Biochemist: The target is a DUF3037 domain-containing protein from Flavobacteriaceae. Its site mixes nonpolar side chains with charges of both signs, so a binder has to cover greasy surface without stranding charged groups away from water.

The target sequence is MQDKVVYEYAVIRVVPKIEREEFVNIGLILFSKRKRFIKFDYIIHEEKIKGFCNDFDIEQLEQNLQSFAKICSGTKDGGPIAQLEADEKFRWITAIKSSSIQSSRPHPGFSDDLEKTFARLYDELVK

The starting minibinder, 65 residues long, is NSEESEEIQERQEKELLAEAASLYDKIYDKFLKEGLSLSGKKMAEAVDELADELQKKLKEIEEAN

The predicted pose of the binder on its target:
């Protein structure tokens, strides 16, 4: 197997009603500087979110998450942030604080297969 | 034996990771309490230094086992 590298991950959360201080995990972002790796994926748990806030704007949430996906994939239609280096993307996304989308703090880990690590964390923490 | 060596290495890596998690939290707490930018150059430098040290310690564990 390959040498293990340090990575960081964070969980992306939706906050349906900020005054209740409740959240639902909906996405994962993972970054390794040594491998120049960044990956983001999400799943909108609509029934859970509606359970906290029946009139929550799911469409707006999906548009915002699609923007994060474009940033991390680096496509030209992702805007100026999508043209940044992987570490800048990770720090920008994980520093986001809005009324409805928040990030956990980054957490370190060690991995010899970042795609496998992403899939395992996504299954455990987001799905 | 190689099974015992693998178990020792896994335990040492787990202990290193627990220490790393604590150090990450201390860095974030420091920056938040001091009003320093979490997305700025100083934050990136502090985290990069920690990540480099963790990578070095991880290699030392591998070489010792």
């Amino acid at each position: 197997m390959q040498d293990k590298v340090v990575y960081e991950y964070a969980v992306i959360r939706v906050v349906p009603k900020i005054e209740r201080e409740e959240f639902v995990n909906i996405g994962l972002i993972l970054f390794s500087k040594r491998k120049r790796f960044i990956k983001f994926d999400y799943i909108i748990h609509e029934e859970k979110i509606k359970g906290f806030c029946n009139d929550f704007d799911i469409e707006q949430l999906e548009q915002n998450l699609q923007s994060f996906a474009k940033i991390c994939s680096g496509t030209k239609d992702g805007g100026p942030i999508a043209q940044l280096e992987a570490d800048e993307k990770f720090r920008w996304i994980t520093a986001i604080k809005s009324s409805s989308i928040q990030s956990s703090r980054p957490h370190p880990g060690f991995s010899d297969d970042l795609e496998k690590t992403f899939a395992r964390l996504y299954d455990e923490l987001v799905k | 034996n190689s099974e015992e060596s693998e178990e020792i290495q896994e335990r040492q890596e787990k202990e290193l990771l627990a220490e790393a998690a604590s150090l990450y939290d201390k860095i974030y707490d420091k920056f938040l309490k001091e009003g320093l930018s979490l997305s700025g150059k100083k934050m990136a430098e502090a985290v990069d230094e920690l990540a480099d040290e963790l990578q070095k310690k991880l290699k030392e564990i591998e070489e010792a086992n």

Structural biologist: All the structures and binding effects here are computed predictions, not measurements. Each step is compared with the baseline, the best design so far.

Biochemist: Could A20M/V47Q boost predicted binding? The binder's Ala20, in helix 1, grazes target Pro108, and its Val47, in helix 2, rests on target Arg91.

Structural biologist: No, it is predicted to reduce binding. Met20 finds no lasting contact, while Gln47 stays against Arg91. Methionine may be too bulky there, or glutamine too polar, but their effects can't be separated.

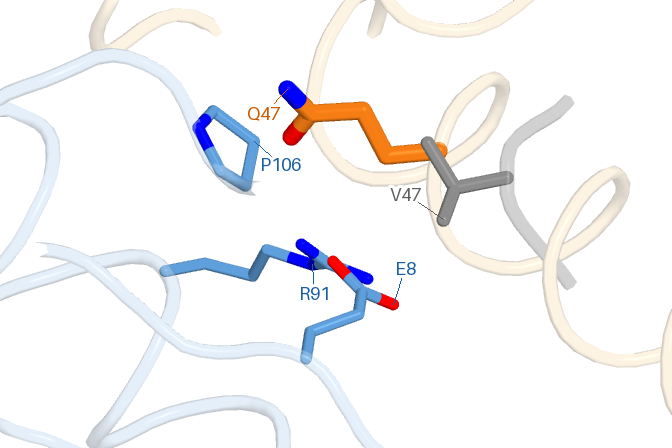
V47Q beside target Glu8, Arg91 and Pro106, with the old side chain gray, the new one orange and target residues blue. Each close-up shows one of several predicted models, with close polar atoms joined by dashes; the text counts only contacts that most of the models share.

Biochemist: Describe the change in predicted affinity from L17I/V47L/D48I. Binder Leu17, in helix 1, covers target Pro108, Gly109 and Phe110; Val47 meets target Arg91, and Asp48 brushes target Lys33.

Structural biologist: Predicted affinity falls. Leu47 keeps Arg91 and Ile48 lies against target Lys33 and Asp87, but Ile17 loses Pro108. Branching nearer the backbone may spoil the fit to that patch.

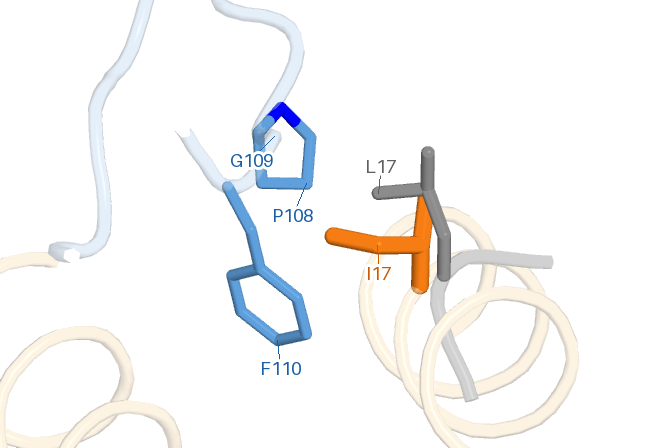
L17I with target Pro108, Gly109 and Phe110.

Biochemist: Is L17I/L32Y/S39T expected to strengthen binding? Besides that same leucine, it changes binder Leu32, which skims target Arg105, and loop residue Ser39, which skims target Arg91 and Ala95.

Structural biologist: No, it is expected to weaken it. Thr39 settles on Ala95, Tyr32 has no stable partner, and Ile17 again loses Pro108. The repetition casts suspicion on isoleucine without isolating it.

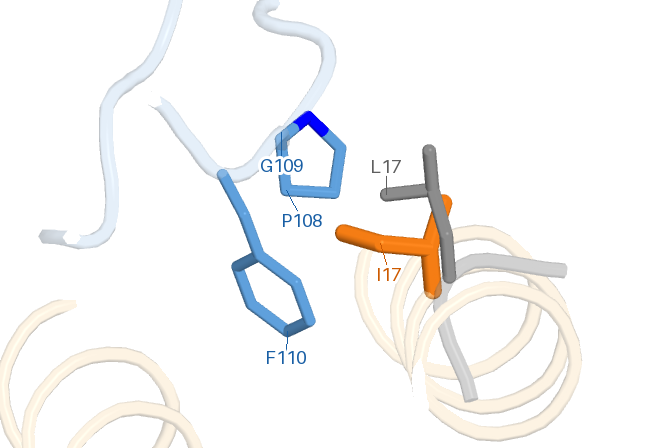
L17I beside target Pro108, Gly109 and Phe110.

Biochemist: Does Y28F/D29E/Q55M push computed affinity up or down? In binder helix 1, Tyr28 lies on target Arg105 and Pro106, and Asp29 forms a salt bridge with that arginine. In helix 2, Gln55 hydrogen-bonds to the target backbone at Lys4 and Val6 and touches Arg34.

Structural biologist: Sharply down, by prediction. Phe28 loses Pro106, and Glu29 hardly meets Arg105 despite keeping its charge. Met55 contacts target Val5, Val6 and Arg34 but lacks the amide for those hydrogen bonds. The lost polar interactions plausibly account for the drop.

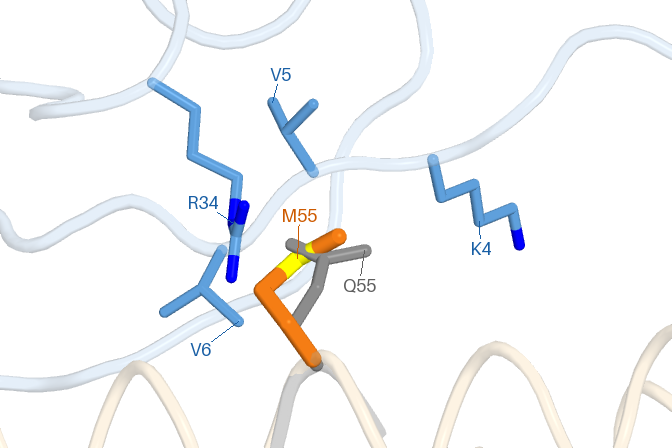
Q55M with target Lys4, Val5, Val6 and Arg34.

Biochemist: Could L17V/D29S/D48F improve modelled binding? Those binder positions respectively cover the target's Pro108 patch, pair with its Arg105 and graze its Lys33.

Structural biologist: No, modelled binding drops greatly. No reliable arrangement of the complex emerges, so new contacts can't be read. Shortening the leucine while removing a salt bridge may cost helix 1 too much grip.

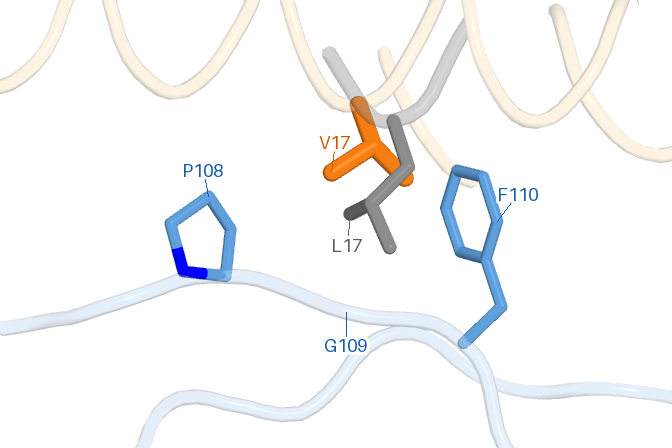
L17V with target Pro108, Gly109 and Phe110.

Biochemist: How does predicted affinity change with V47M alone, where the binder's valine rests on target Arg91?

Structural biologist: Predicted affinity rises, and this becomes the baseline. Met47 reaches target Pro106. A long, flexible, nonpolar chain may span the gap better. Glutamine and leucine stayed on Arg91, though both came with other substitutions.

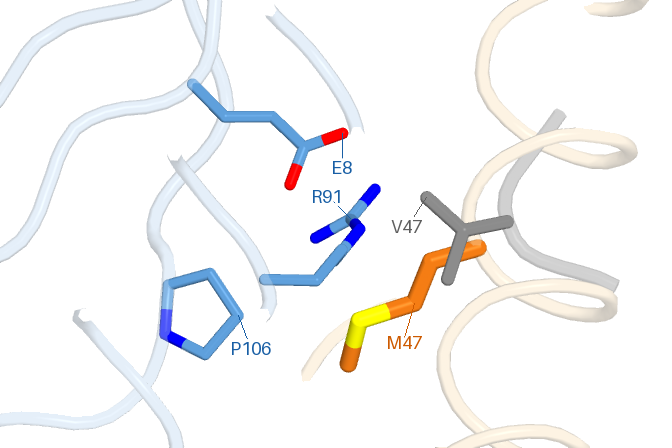
V47M with target Glu8, Arg91 and Pro106.

Biochemist: Is E13W/Y24N/A44I expected to strengthen binding? In binder helix 1, Glu13 forms a salt bridge with target Lys4, while Tyr24 hydrogen-bonds to target Glu8 and touches Pro108. In helix 2, Ala44 meets target Arg91.

Structural biologist: Yes, that is the prediction, and all three carry forward. Trp13 leans on Lys4 without the salt bridge, Asn24 keeps only Pro108, and Ile44 covers target Glu88 and Arg91. Binder Ala20, Asp48 and Leu54 gain packing, while Met47 loses target Pro106 and Leu17 loses target Gly109. The larger isoleucine may fill spare room, but no single substitution can take the credit.

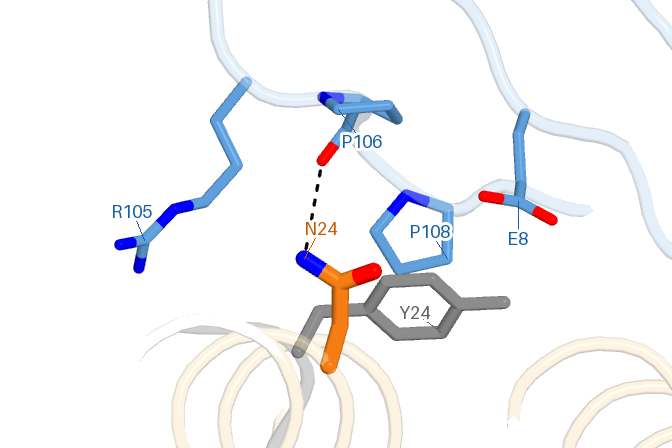
Y24N with target Glu8, Arg105, Pro106 and Pro108.

Biochemist: Which way does D29L/I44H move computed affinity? Binder Asp29 pairs with target Arg105, and Ile44 sits on target Glu88 and Arg91.

Structural biologist: Far down, in the prediction, with no trustworthy placement of the binder. Leucine cannot form the salt bridge, and histidine may fit poorly where isoleucine sat. Either could be responsible.

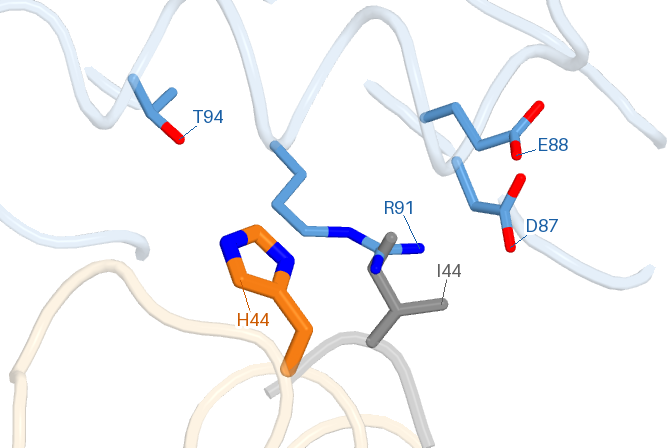
I44H with target Asp87, Glu88, Arg91 and Thr94.

Biochemist: Could L50I boost predicted binding? Leu50, in binder helix 2, has no persistent contact with the target.

Structural biologist: No, it is predicted to reduce binding greatly. Ile50 also stays off the target. Binder Glu62 loses a hydrogen bond to the target's Lys4 backbone, yet packing grows around target Gly109 and Phe110, so the contacts don't readily explain the drop. Isoleucine's branching may disturb how the helices sit together.

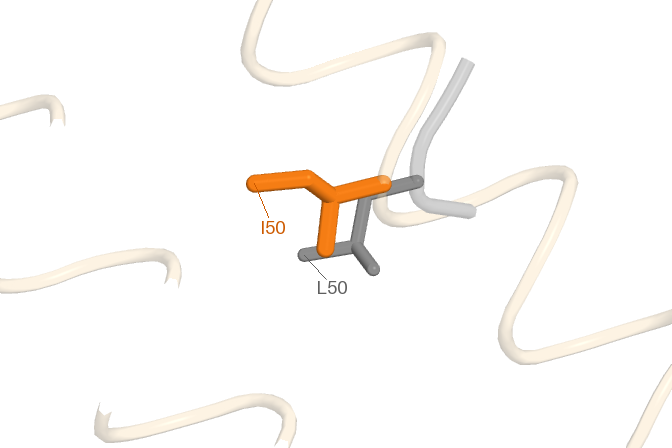
L50I, with no target residue near enough to draw.

Biochemist: Describe the predicted effect of W13E/K42A. Binder Trp13 leans on target Lys4, while Lys42, in helix 2, has no steady target partner.

Structural biologist: Predicted affinity rises, and both substitutions join the baseline. Glu13 restores the Lys4 salt bridge and touches target Phe110; Ala42 stays off the interface. Charge pairing probably suits Lys4 better than an aromatic ring does, although alanine could also help by stabilizing its helix.

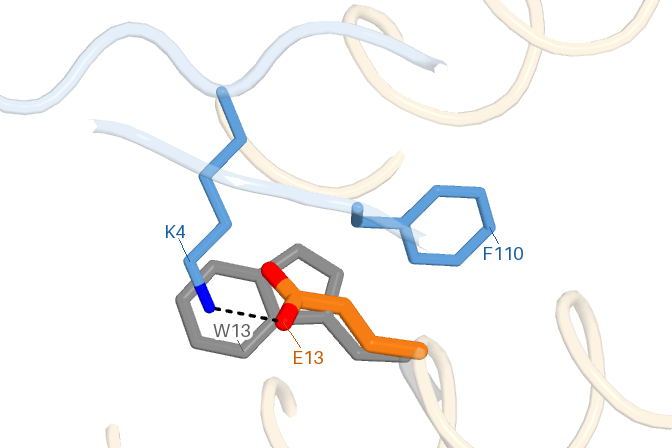
W13E with target Lys4 and Phe110.

Biochemist: Is L17F/D29S expected to tighten binding? Binder Leu17 spans target Pro108 through Phe110, and Asp29 still pairs with target Arg105.

Structural biologist: No, it is expected to weaken it a great deal. Phe17 keeps only Gly109, and Ser29 offers Arg105 a hydrogen bond in place of a salt bridge. The ring may be the wrong shape, and the neutral hydroxyl a poorer partner.

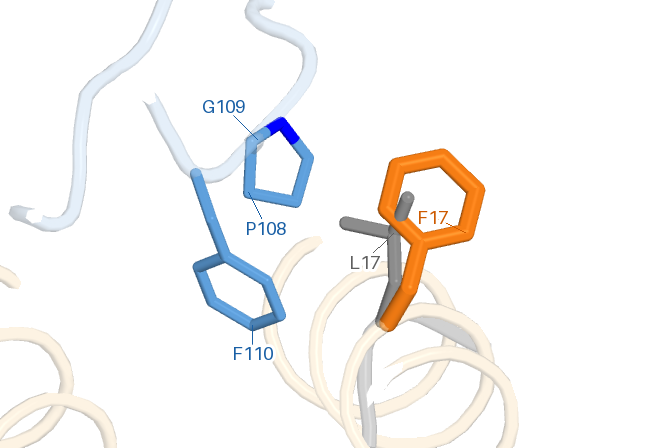
L17F with target Pro108, Gly109 and Phe110.

Biochemist: Does A20Q send predicted affinity up or down? The binder's alanine now sits against target Pro108.

Structural biologist: Steeply down, as modelled. Gln20 still touches Pro108, but the binder shifts. Its Asn24 loses a hydrogen bond to the target's Pro106 backbone, and its Tyr28 loses one to target Arg91. There seems to be room only for a small side chain, consistent with the earlier methionine.

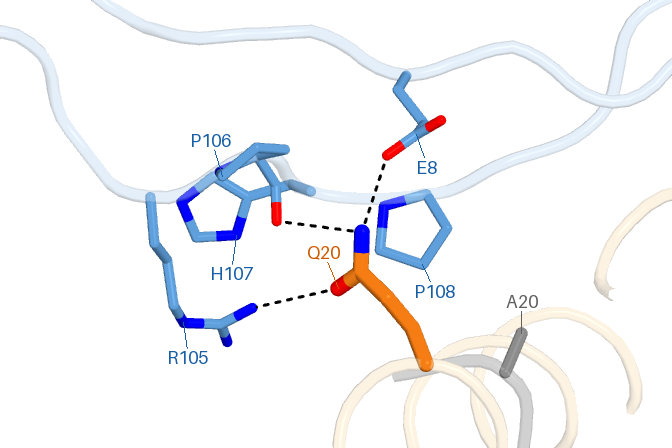
A20Q with target Glu8 and Arg105 through Pro108.

Biochemist: Could D25P/L54K enhance computed binding? Asp25, in binder helix 1, forms a salt bridge with target Arg105, and Leu54, in helix 2, touches target Val6.

Structural biologist: No, computed binding falls severely, and the binder's position becomes uncertain. Proline removes the charge and may kink the helix, while lysine brings a charge to a nonpolar contact.

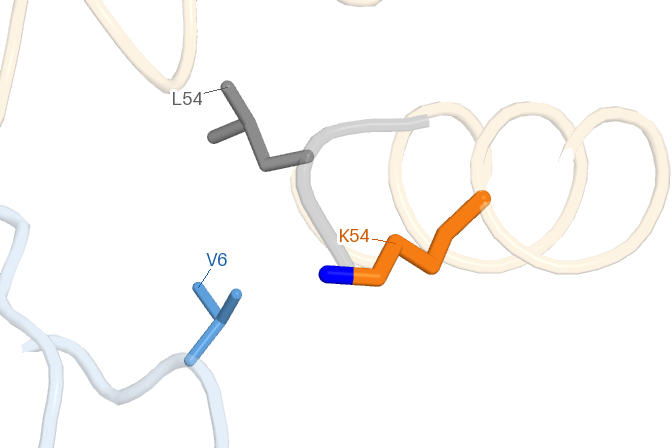
L54K near target Val6, with the variant laid onto the earlier design's pose.

Biochemist: What happens to predicted affinity with E13N/L17K/D25N? Binder Glu13 and Asp25 pair with target Lys4 and Arg105 respectively, and Leu17 covers the target's Pro108 patch.

Structural biologist: It falls sharply. Both asparagines scarcely reach their partners, and Lys17 retains only target Phe110. Losing two salt bridges along with nonpolar coverage probably loosens helix 1.

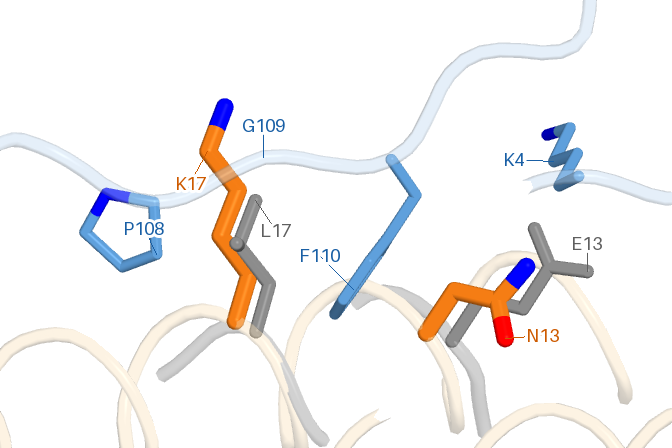
L17K and E13N with target Lys4, Pro108, Gly109 and Phe110.

Biochemist: Is Y28G expected to strengthen binding? Binder Tyr28 hydrogen-bonds to target Arg91 and lies over Arg105 and Pro106.

Structural biologist: No, it is predicted to weaken it greatly, leaving no dependable model of the complex. Glycine removes both ring and hydroxyl and favors helices poorly, so the interface and the fold may both suffer.

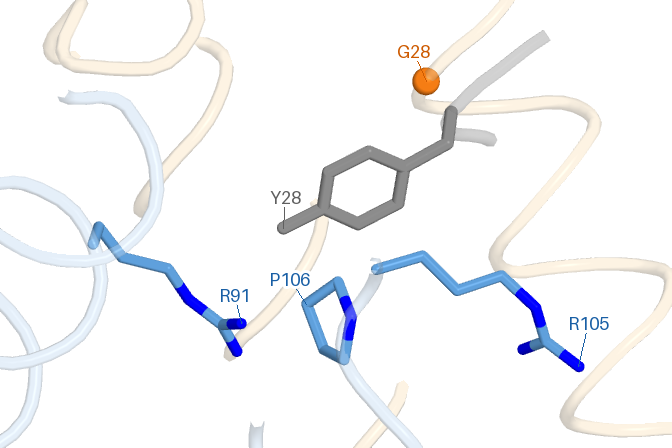
Y28G with target Arg91, Arg105 and Pro106.

Biochemist: Would Q55L/E62W push modelled affinity up or down? Binder Gln55 bonds to the target backbone at Lys4 and Val6. Glu62, farther along helix 2, also bonds to that Lys4 backbone but sits near the like-charged target Asp3.

Structural biologist: Far down, by prediction. Leu55 touches only target Arg34, and Trp62 lies on target Met1 and Gln2. Any relief of repulsion seems outweighed by the lost backbone hydrogen bonds, echoing the Met55 variant.

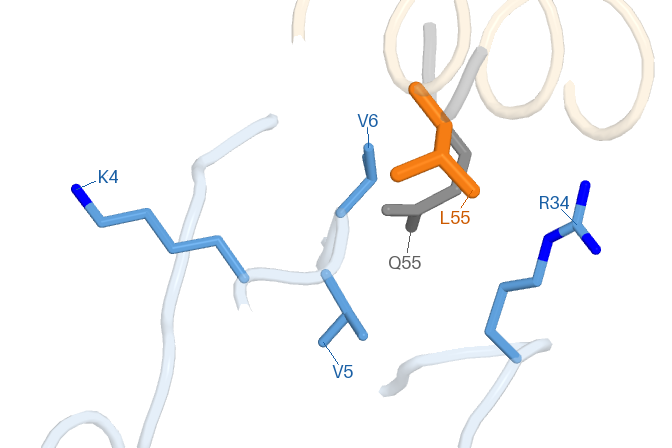
Q55L with target Lys4, Val5, Val6 and Arg34.

Biochemist: Which design comes out best overall?

Structural biologist: The baseline reached with W13E/K42A, which is predicted to bind far better than the start, with a confidently modelled interface. It carries Y24N/K42A/A44I/V47M, with position 13 back at glutamate.

Its sequence is NSEESEEIQERQEKELLAEAASLNDKIYDKFLKEGLSLSGKAMIEAMDELADELQKKLKEIEEAN

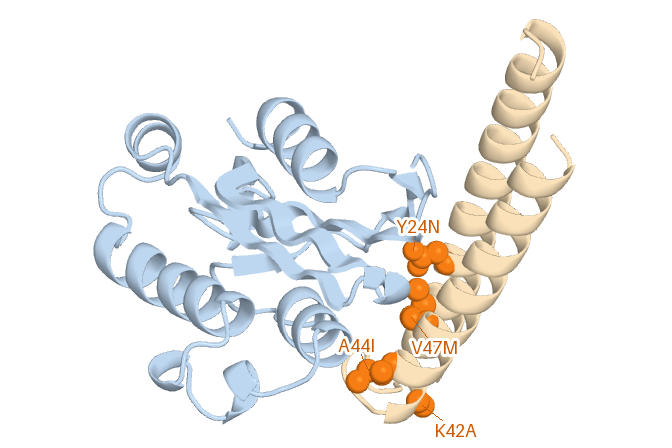
The whole final complex, with the target pale blue, the binder pale orange and side chains that differ from the start as orange spheres.

Biochemist: So what does this target want from a binder?

Structural biologist: On binder helix 1, the predictions favor acidic side chains facing positive charges: Glu13 for target Lys4, and Asp25 and Asp29 for target Arg105. The target's stretch from Pro106 to Phe110 suits leucines at binder positions 16 and 17, a small Ala20, a backbone hydrogen bond from Asn24 and the ring of Tyr28.

On helix 2, they favor nonpolar Ile44 and Met47 against target Arg91, Leu54 on target Val6, Leu58 on target Lys4 and Phe110, and the amide of Gln55 bonded to the target backbone.

They disfavor bulk at binder position 20, glycine at 28 and isoleucine at 50, even though that position lies off the interface. Less directly, because those substitutions came in groups, they argue against replacing Leu17, neutralizing the acidic anchors, putting proline within a helix or making position 55 nonpolar.